# Designing a minibinder for FliT

The target is the flagellar protein FliT from Pseudomonas.

Target sequence: MSALHQIAHTCHALNEALEARDWVTIGQLDLGCRALVDEALVADQEDATALKANLEALMAVYRQLIDVASDERQSLVAEMSNINQAKQATKVYHLFS

Starting binder: MKKKKQKKILKKLSKLFEKREKILKKITKNISSFKGSPEELEKMGKDAKKENKKLKKEIKKLD

Structure prediction before any mutation:
């Protein structure tokens, strides 16, 4: 499969992993992206327009990743706070029972 | 034809994708670890936005 097709496939897979908030898979897919761009450099692409479109789609996903990462971090901090509050509430309950 | 110009653009894109890979690796590590901070993530996000802007400029040159 050509580097061009693999870039498009990676973009789709990144979108799926992002929707699932699967940051491990996102990191793994991103490690492959640079190699695909390097392959496109070597492969004498016939269709620069298709390469451009695939790279633009990839950059749109990466922009979403940054925004989602910020929201996800905030949600994780809030969840940890809720767990800690539940632990403290359980301690207080036992003290007064 | 214009493949020589396109190869120059692709070489620069490869270097910019390398910088972006390093930043994204830090971002995913921050999210996967309780040791990461929102302040550090905000800084990494600014760096990523800056590199994404450079990438978008270079991608526009393809044609």
């Amino acid at each position: 499969m050509s580097a061009l097709h693999q870039i498009a496939h990676t973009c789709h897979a990144l979108n799926e992993a992002l929707e699932a908030r699967d940051w491990v898979t996102i990191g793994q897919l991103d490690l492959g992206c640079r190699a695909l761009v390097d392959e496109a450099l070597v492969a004498d692409q016939e269709d620069a327009t298709a390469l451009k479109a695939n790279l633009e789609a990839l950059m749109a996903v990466y922009r979403q990743l940054i925004d989602v990462a910020s929201d996800e971090r905030q949600s994780l901090v809030a969840e940890m706070s809720n767990i800690n509050q539940a632990k403290q509430a359980t301690k207080v309950y036992h003290l007064f029972s | 034809m214009k493949k020589k110009k396109q190869k120059k653009i692709l070489k620069k894109l490869s270097k910019l994708f390398e910088k972006r890979e390093k930043i994204l690796k830090k971002i995913t590590k921050n999210i996967s670890s309780f040791k990461g901070s929102p302040e550090e993530l905000e800084k990494m996000g600014k760096d990523a936005k800056k590199e994404n802007k450079k990438l978008k400029k270079e991608i526009k040159k393809l044609d």

All structures and binding outcomes here are computed predictions, not measurements.

## Along the binder's first helix

Do Gln6 to Glu and Glu21 to Ser, made together, sacrifice binding strength? Yes, a great deal is predicted to be lost. Gln6 only grazes FliT's Ala48, while Glu21 rests against FliT's Leu31. The variant cannot be placed reliably on the target. Serine may be too short to keep the contact, but neither change can be blamed separately.

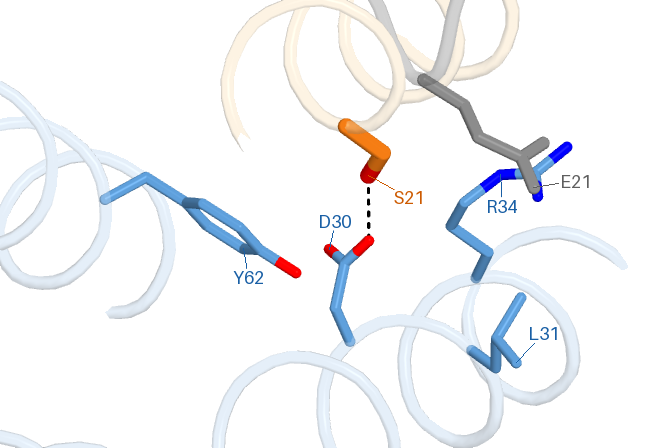
Glu21 to Ser near FliT's Asp30, Leu31, Arg34 and Tyr62, with the old side chain gray, the new one orange and target residues blue. Dashes in these pictures mark polar contacts in a single prediction; the text follows the consensus of the predictions, so the two can differ.

Does predicted binding go up, go down or stay flat after Lys25 to Met? Down. Lys25 has no consistent contact with FliT, yet with methionine the binder's placement becomes uncertain. The contacts do not explain this.

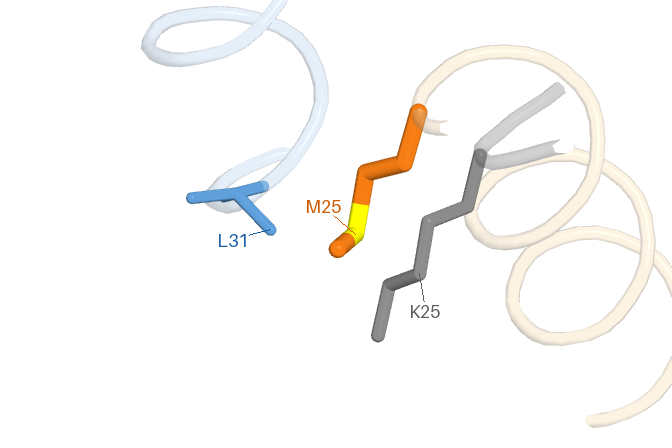
Lys25 to Met near FliT's Leu31.

## Facing FliT's Tyr62, Ile66 and Arg73

Before we order Leu41 to Ile, does it hurt binding? Yes, binding is expected to suffer. On the binder's second helix, both side chains lie against FliT's Arg73. Isoleucine branches closer to the backbone, which may suit this spot less well.

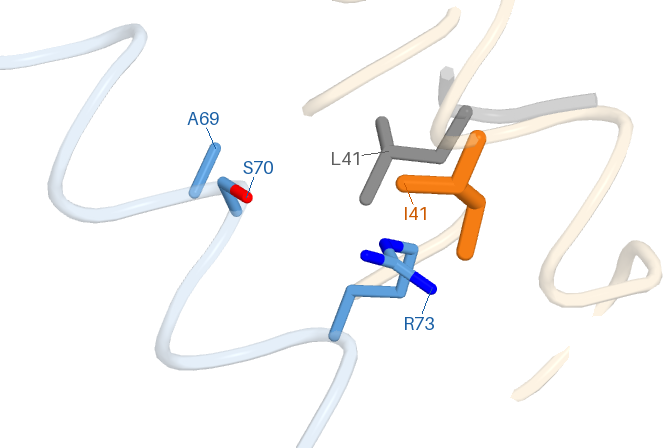
Leu41 to Ile beside FliT's Ala69, Ser70 and Arg73.

Does a variant with Arg20 to Ala and Ser37 to Gly show enhanced affinity over the working design, the best so far? No, predicted affinity is greatly diminished. Arg20 lies against FliT's Tyr62, while Ser37, in the binder's loop, has no lasting target contact. No dependable binding arrangement emerges. Alanine removes a long side chain and glycine may loosen the loop, so either could be responsible.

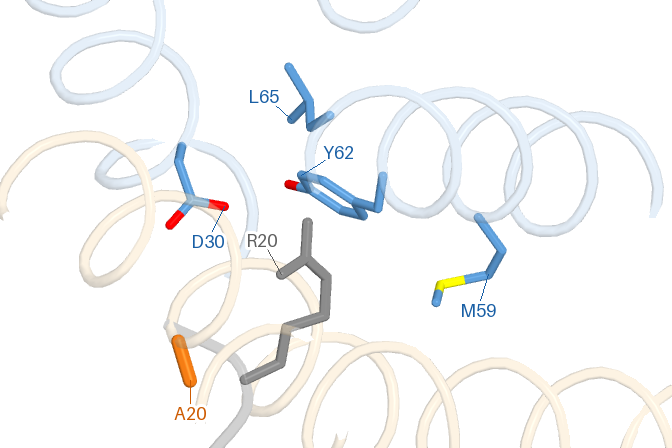
Arg20 to Ala, laid onto the working design's pose, near FliT's Asp30, Met59, Tyr62 and Leu65.

Would Ala48 to Val hurt how the binder sticks? Yes, it is predicted to hurt badly. Ala48, on the second helix, sits against FliT's Ile66, and with valine the complex is no longer modelled convincingly. There may be room here for little more than a methyl group.

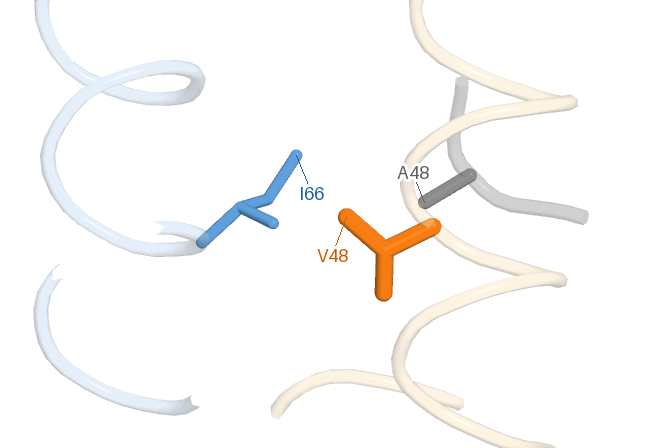
Ala48 to Val beside FliT's Ile66.

Does Leu41 to Tyr cost binding strength? Yes, computed strength falls. Tyrosine keeps the contact with FliT's Arg73 and also reaches its Leu76, while the binder's Asn52 meets FliT's Ile66. However, the binder's Lys56 now lies near FliT's Arg63, another positive charge. The bulky ring may shift the helix unfavorably.

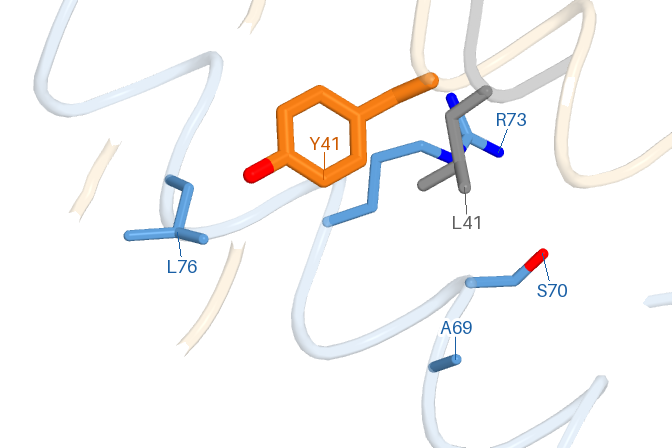
Leu41 to Tyr beside FliT's Ala69, Ser70, Arg73 and Leu76.

## The two ends of the first helix

Is predicted binding up, down or flat after Lys11 to His? Down. Lys11 rests on FliT's Leu41, whereas histidine finds no regular partner. The binder's Lys25 gains a contact with FliT's Leu31, apparently too little to compensate.

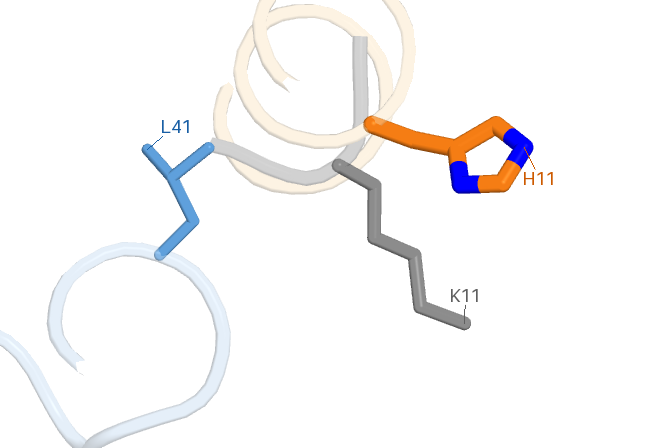
Lys11 to His near FliT's Leu41.

If we order Asn30 to Trp, should we expect binding to suffer? Yes, the prediction is weaker. Asn30, near the end of the first helix, makes a backbone hydrogen bond with FliT's Arg73. With tryptophan the binder has no well-defined position, perhaps because the large ring disturbs the approach to that arginine.

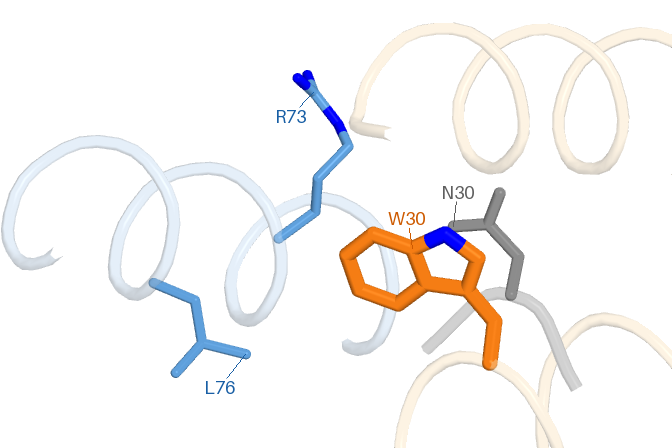
Asn30 to Trp near FliT's Arg73 and Leu76.

Do Leu10 to Phe and Lys11 to Arg together enhance affinity? No, modelled affinity is diminished. Phenylalanine touches FliT's Leu41 and Leu51, as leucine does, but arginine loses lysine's contact with that Leu41. Elsewhere, the binder's Arg20 gains a hydrogen bond to the backbone of FliT's Tyr62, while its Lys60 loses a backbone hydrogen bond with FliT's Lys52. The effects of the two changes cannot be separated.

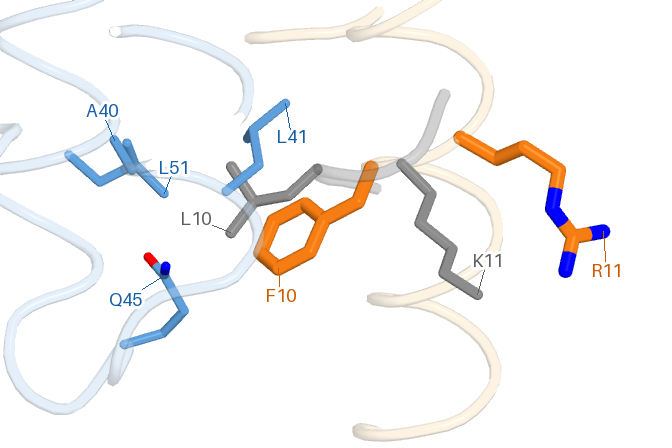
Leu10 to Phe and Lys11 to Arg near FliT's Ala40, Leu41, Gln45 and Leu51.

Would Leu10 to Lys weaken the binder's hold? No, it is predicted to help. Leucine nestles against FliT's Leu41 and Leu51. Lysine gives up Leu51 but keeps Leu41 and adds a hydrogen bond to its backbone. The binder's Leu13 also joins in there, and its Glu21 moves from FliT's Leu31 to Arg34. Lysine probably suits the end of this target helix because its carbon chain can pack while its amino tip reaches a backbone carbonyl. The working design now carries Lys10.

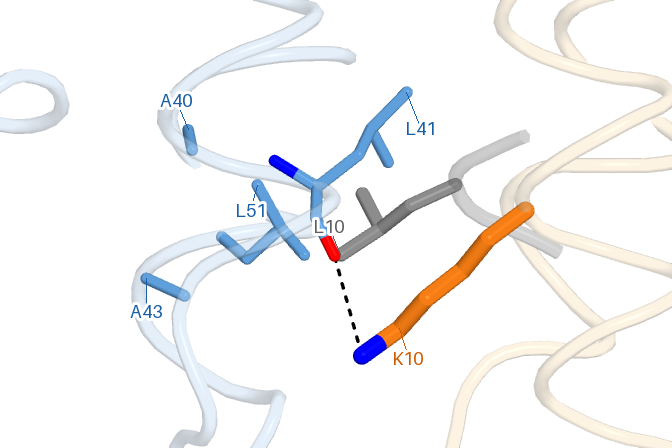
Leu10 to Lys near FliT's Ala40, Leu41, Ala43 and Leu51.

## Across both helices and the loop

Does Leu55 to Ile sacrifice binding strength? No, predicted strength improves. Both side chains, on the binder's second helix, touch FliT's Met59. The binder's Lys56 now meets that methionine too, while its Leu24 leaves FliT's Leu65. A closer fit around Met59 may explain the gain. Ile55 joins the working design.

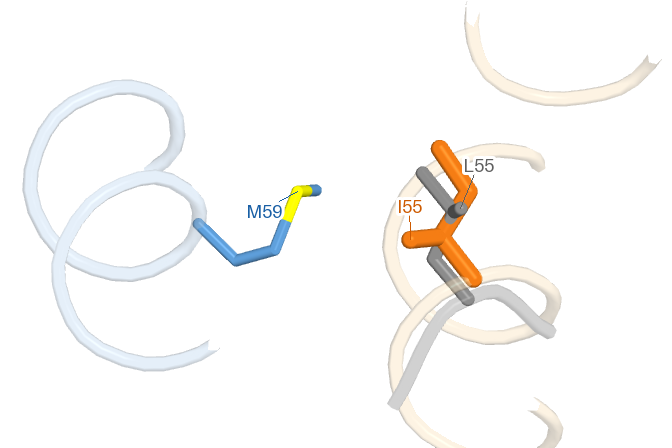
Leu55 to Ile beside FliT's Met59.

Which way does binding move after Ser37 to Gly and Pro38 to Leu? Sharply down, in the prediction. Ser37 now brushes FliT's Arg73, and Pro38, at the start of the second helix, rests on FliT's Val77. The variant yields no trustworthy complex. Adding glycine and removing proline both free the backbone, which may unsettle this turn.

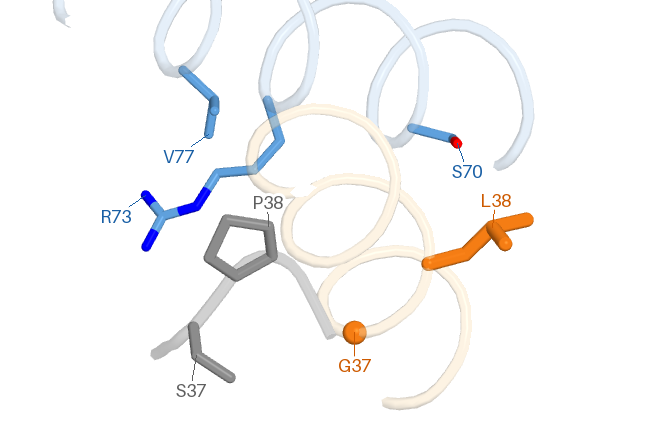
Ser37 to Gly and Pro38 to Leu, laid onto the working design's pose, near FliT's Ser70, Arg73 and Val77.

Before we order Glu21 to Phe, does it hurt binding? Yes, binding is predicted to suffer. Glu21, midway along the first helix, now forms a salt bridge with FliT's Arg34. Phenylalanine spreads over FliT's Asp30, Cys33, Arg34 and Val37 but cannot pair with a charge, and the binder's Lys10 loses its hydrogen bond. Broader packing seems a poor trade for these polar links.

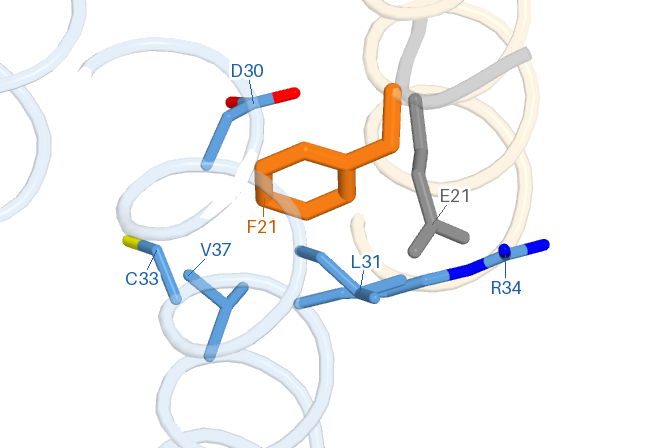
Glu21 to Phe near FliT's Asp30, Leu31, Cys33, Arg34 and Val37.

Do Lys10 to Met and Ser37 to Gln raise affinity above the working design's? No, computed affinity is far lower. Methionine touches FliT's Leu41 and Gln45 but lacks lysine's hydrogen-bonding tip. Glutamine loses serine's faint contact with FliT's Arg73, and the binder's Asn30 loses its hydrogen bond to that arginine. New packing elsewhere does not appear to compensate, and either change may contribute.

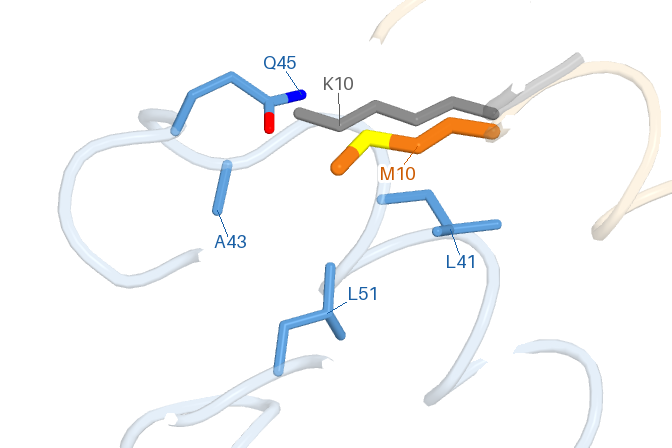
Lys10 to Met near FliT's Leu41, Ala43, Gln45 and Leu51.

Would Leu41 to Met hurt how the binder sticks? No, the prediction shows little effect. Methionine keeps the contact with FliT's Arg73, and the binder's Phe34 settles against FliT's Arg73 and Leu76. A flexible chain may adapt here more easily than isoleucine or tyrosine. The working design keeps leucine.

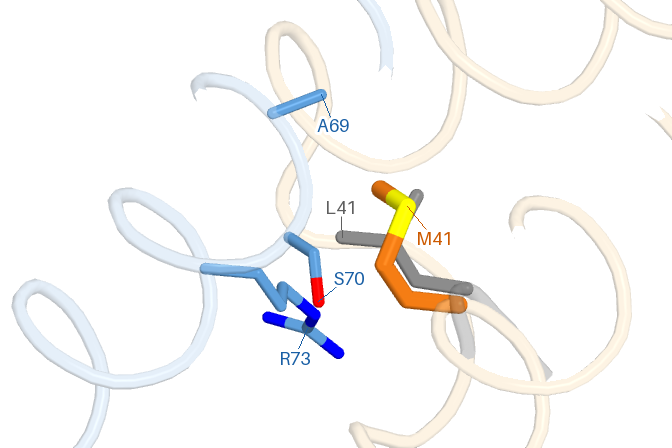
Leu41 to Met beside FliT's Ala69, Ser70 and Arg73.

## Facing FliT's Trp23, Met59 and Tyr62

Do Leu24 to Trp and Ile59 to Lys cost binding strength? Yes, the predicted loss is large. On the first helix, Leu24 lies against FliT's Asp30 and Tyr62. On the second, Ile59 meets FliT's Lys52, Leu55 and Glu56. The variant's placement is unreliable. Tryptophan may crowd its site, or lysine may bring charge where hydrophobic packing is needed.

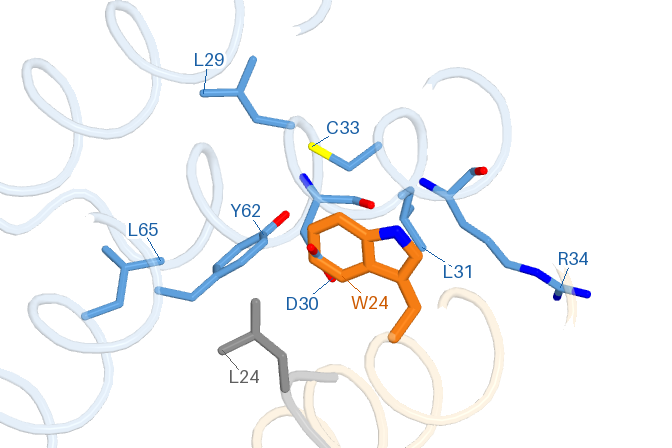
Leu24 to Trp, laid onto the working design's pose, near FliT's Asp30, Leu31, Arg34, Tyr62 and Leu65.

Is predicted binding up, down or flat after Ile31 to Thr? Flat. Near the end of the first helix, isoleucine touches FliT's Trp23 and Ala69, while the smaller threonine keeps only Trp23. The binder's Asn30 loses its hydrogen bond to FliT's Arg73, but its Phe34 reaches FliT's Leu76. These shifts may offset each other, and the working design keeps isoleucine.

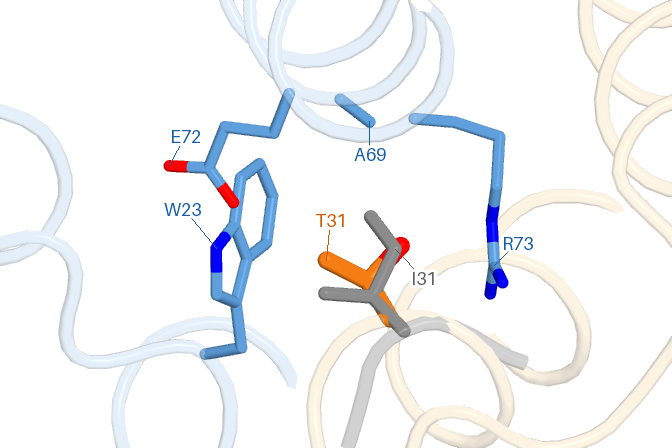
Ile31 to Thr near FliT's Trp23, Ala69, Glu72 and Arg73.

If we order Ser32 to Thr with Asn52 to His, will binding suffer? No, the pair is predicted to help. Ser32, closing the first helix, only skims FliT's Val24, whereas threonine leans on FliT's Trp23. On the second helix, histidine keeps asparagine's contact with FliT's Met59 and adds Tyr62. Each brings a little more bulk to an aromatic target residue, though the gain cannot be assigned to either alone. Both enter the working design.

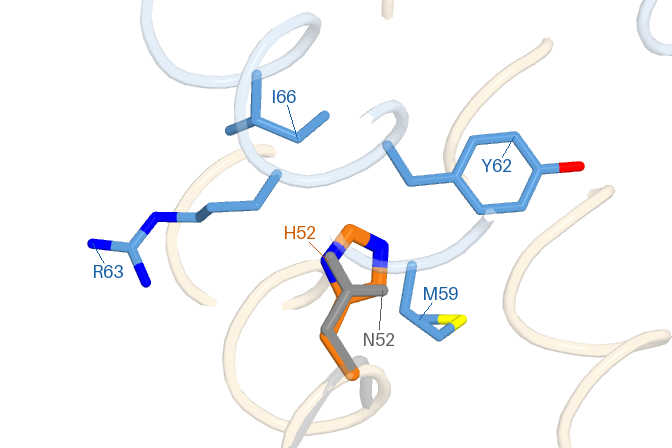
Asn52 to His near FliT's Met59, Tyr62, Arg63 and Ile66.

## What FliT wants from a binder

The best design carries Leu10 to Lys, Ser32 to Thr, Asn52 to His and Leu55 to Ile. It is predicted to bind far better than the starting binder, with a confidently modelled interface.

Final binder: MKKKKQKKIKKKLSKLFEKREKILKKITKNITSFKGSPEELEKMGKDAKKEHKKIKKEIKKLD

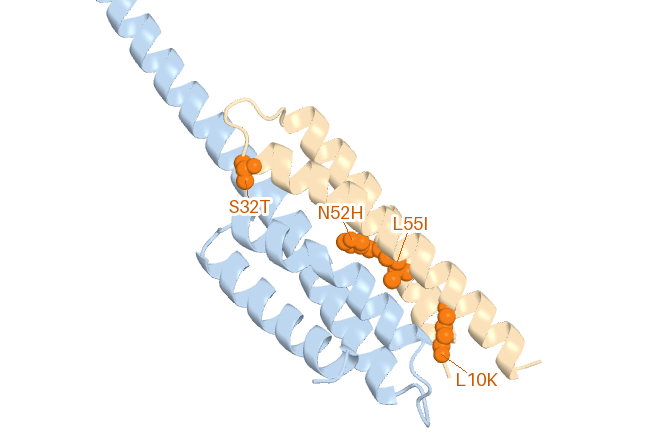
The final complex, with FliT pale blue, the binder pale orange and side chains that differ from the start shown as orange spheres.

On the binder's first helix, the predictions favor a mix of polar links and packing: Lys10 reaching the backbone of FliT's Leu41, Glu21 pairing with FliT's Arg34, and Lys11 left in place. In the final model, the binder's Ser14 also hydrogen-bonds to FliT's Asp38, and its Arg20 engages FliT's Asp30 and Tyr62. The binder's Phe17 and Leu24 supply hydrophobic contact, while its Ile31 and Thr32 meet FliT's Trp23.

On the second helix, the predictions favor careful sizing: leucine or methionine at 41 against FliT's Arg73, small alanine at 48 against its Ile66, and isoleucine at 55 against its Met59. Histidine at 52 is favored in company with Thr32.

The predictions argue against aromatic rings at binder positions 21, 30 and 41, early branching at 41 and 48, and methionine at 25. They also suggest caution around the turn at Ser37 and Pro38, although it is only ever changed in paired substitutions. Here, touching more of FliT does not by itself improve predicted binding.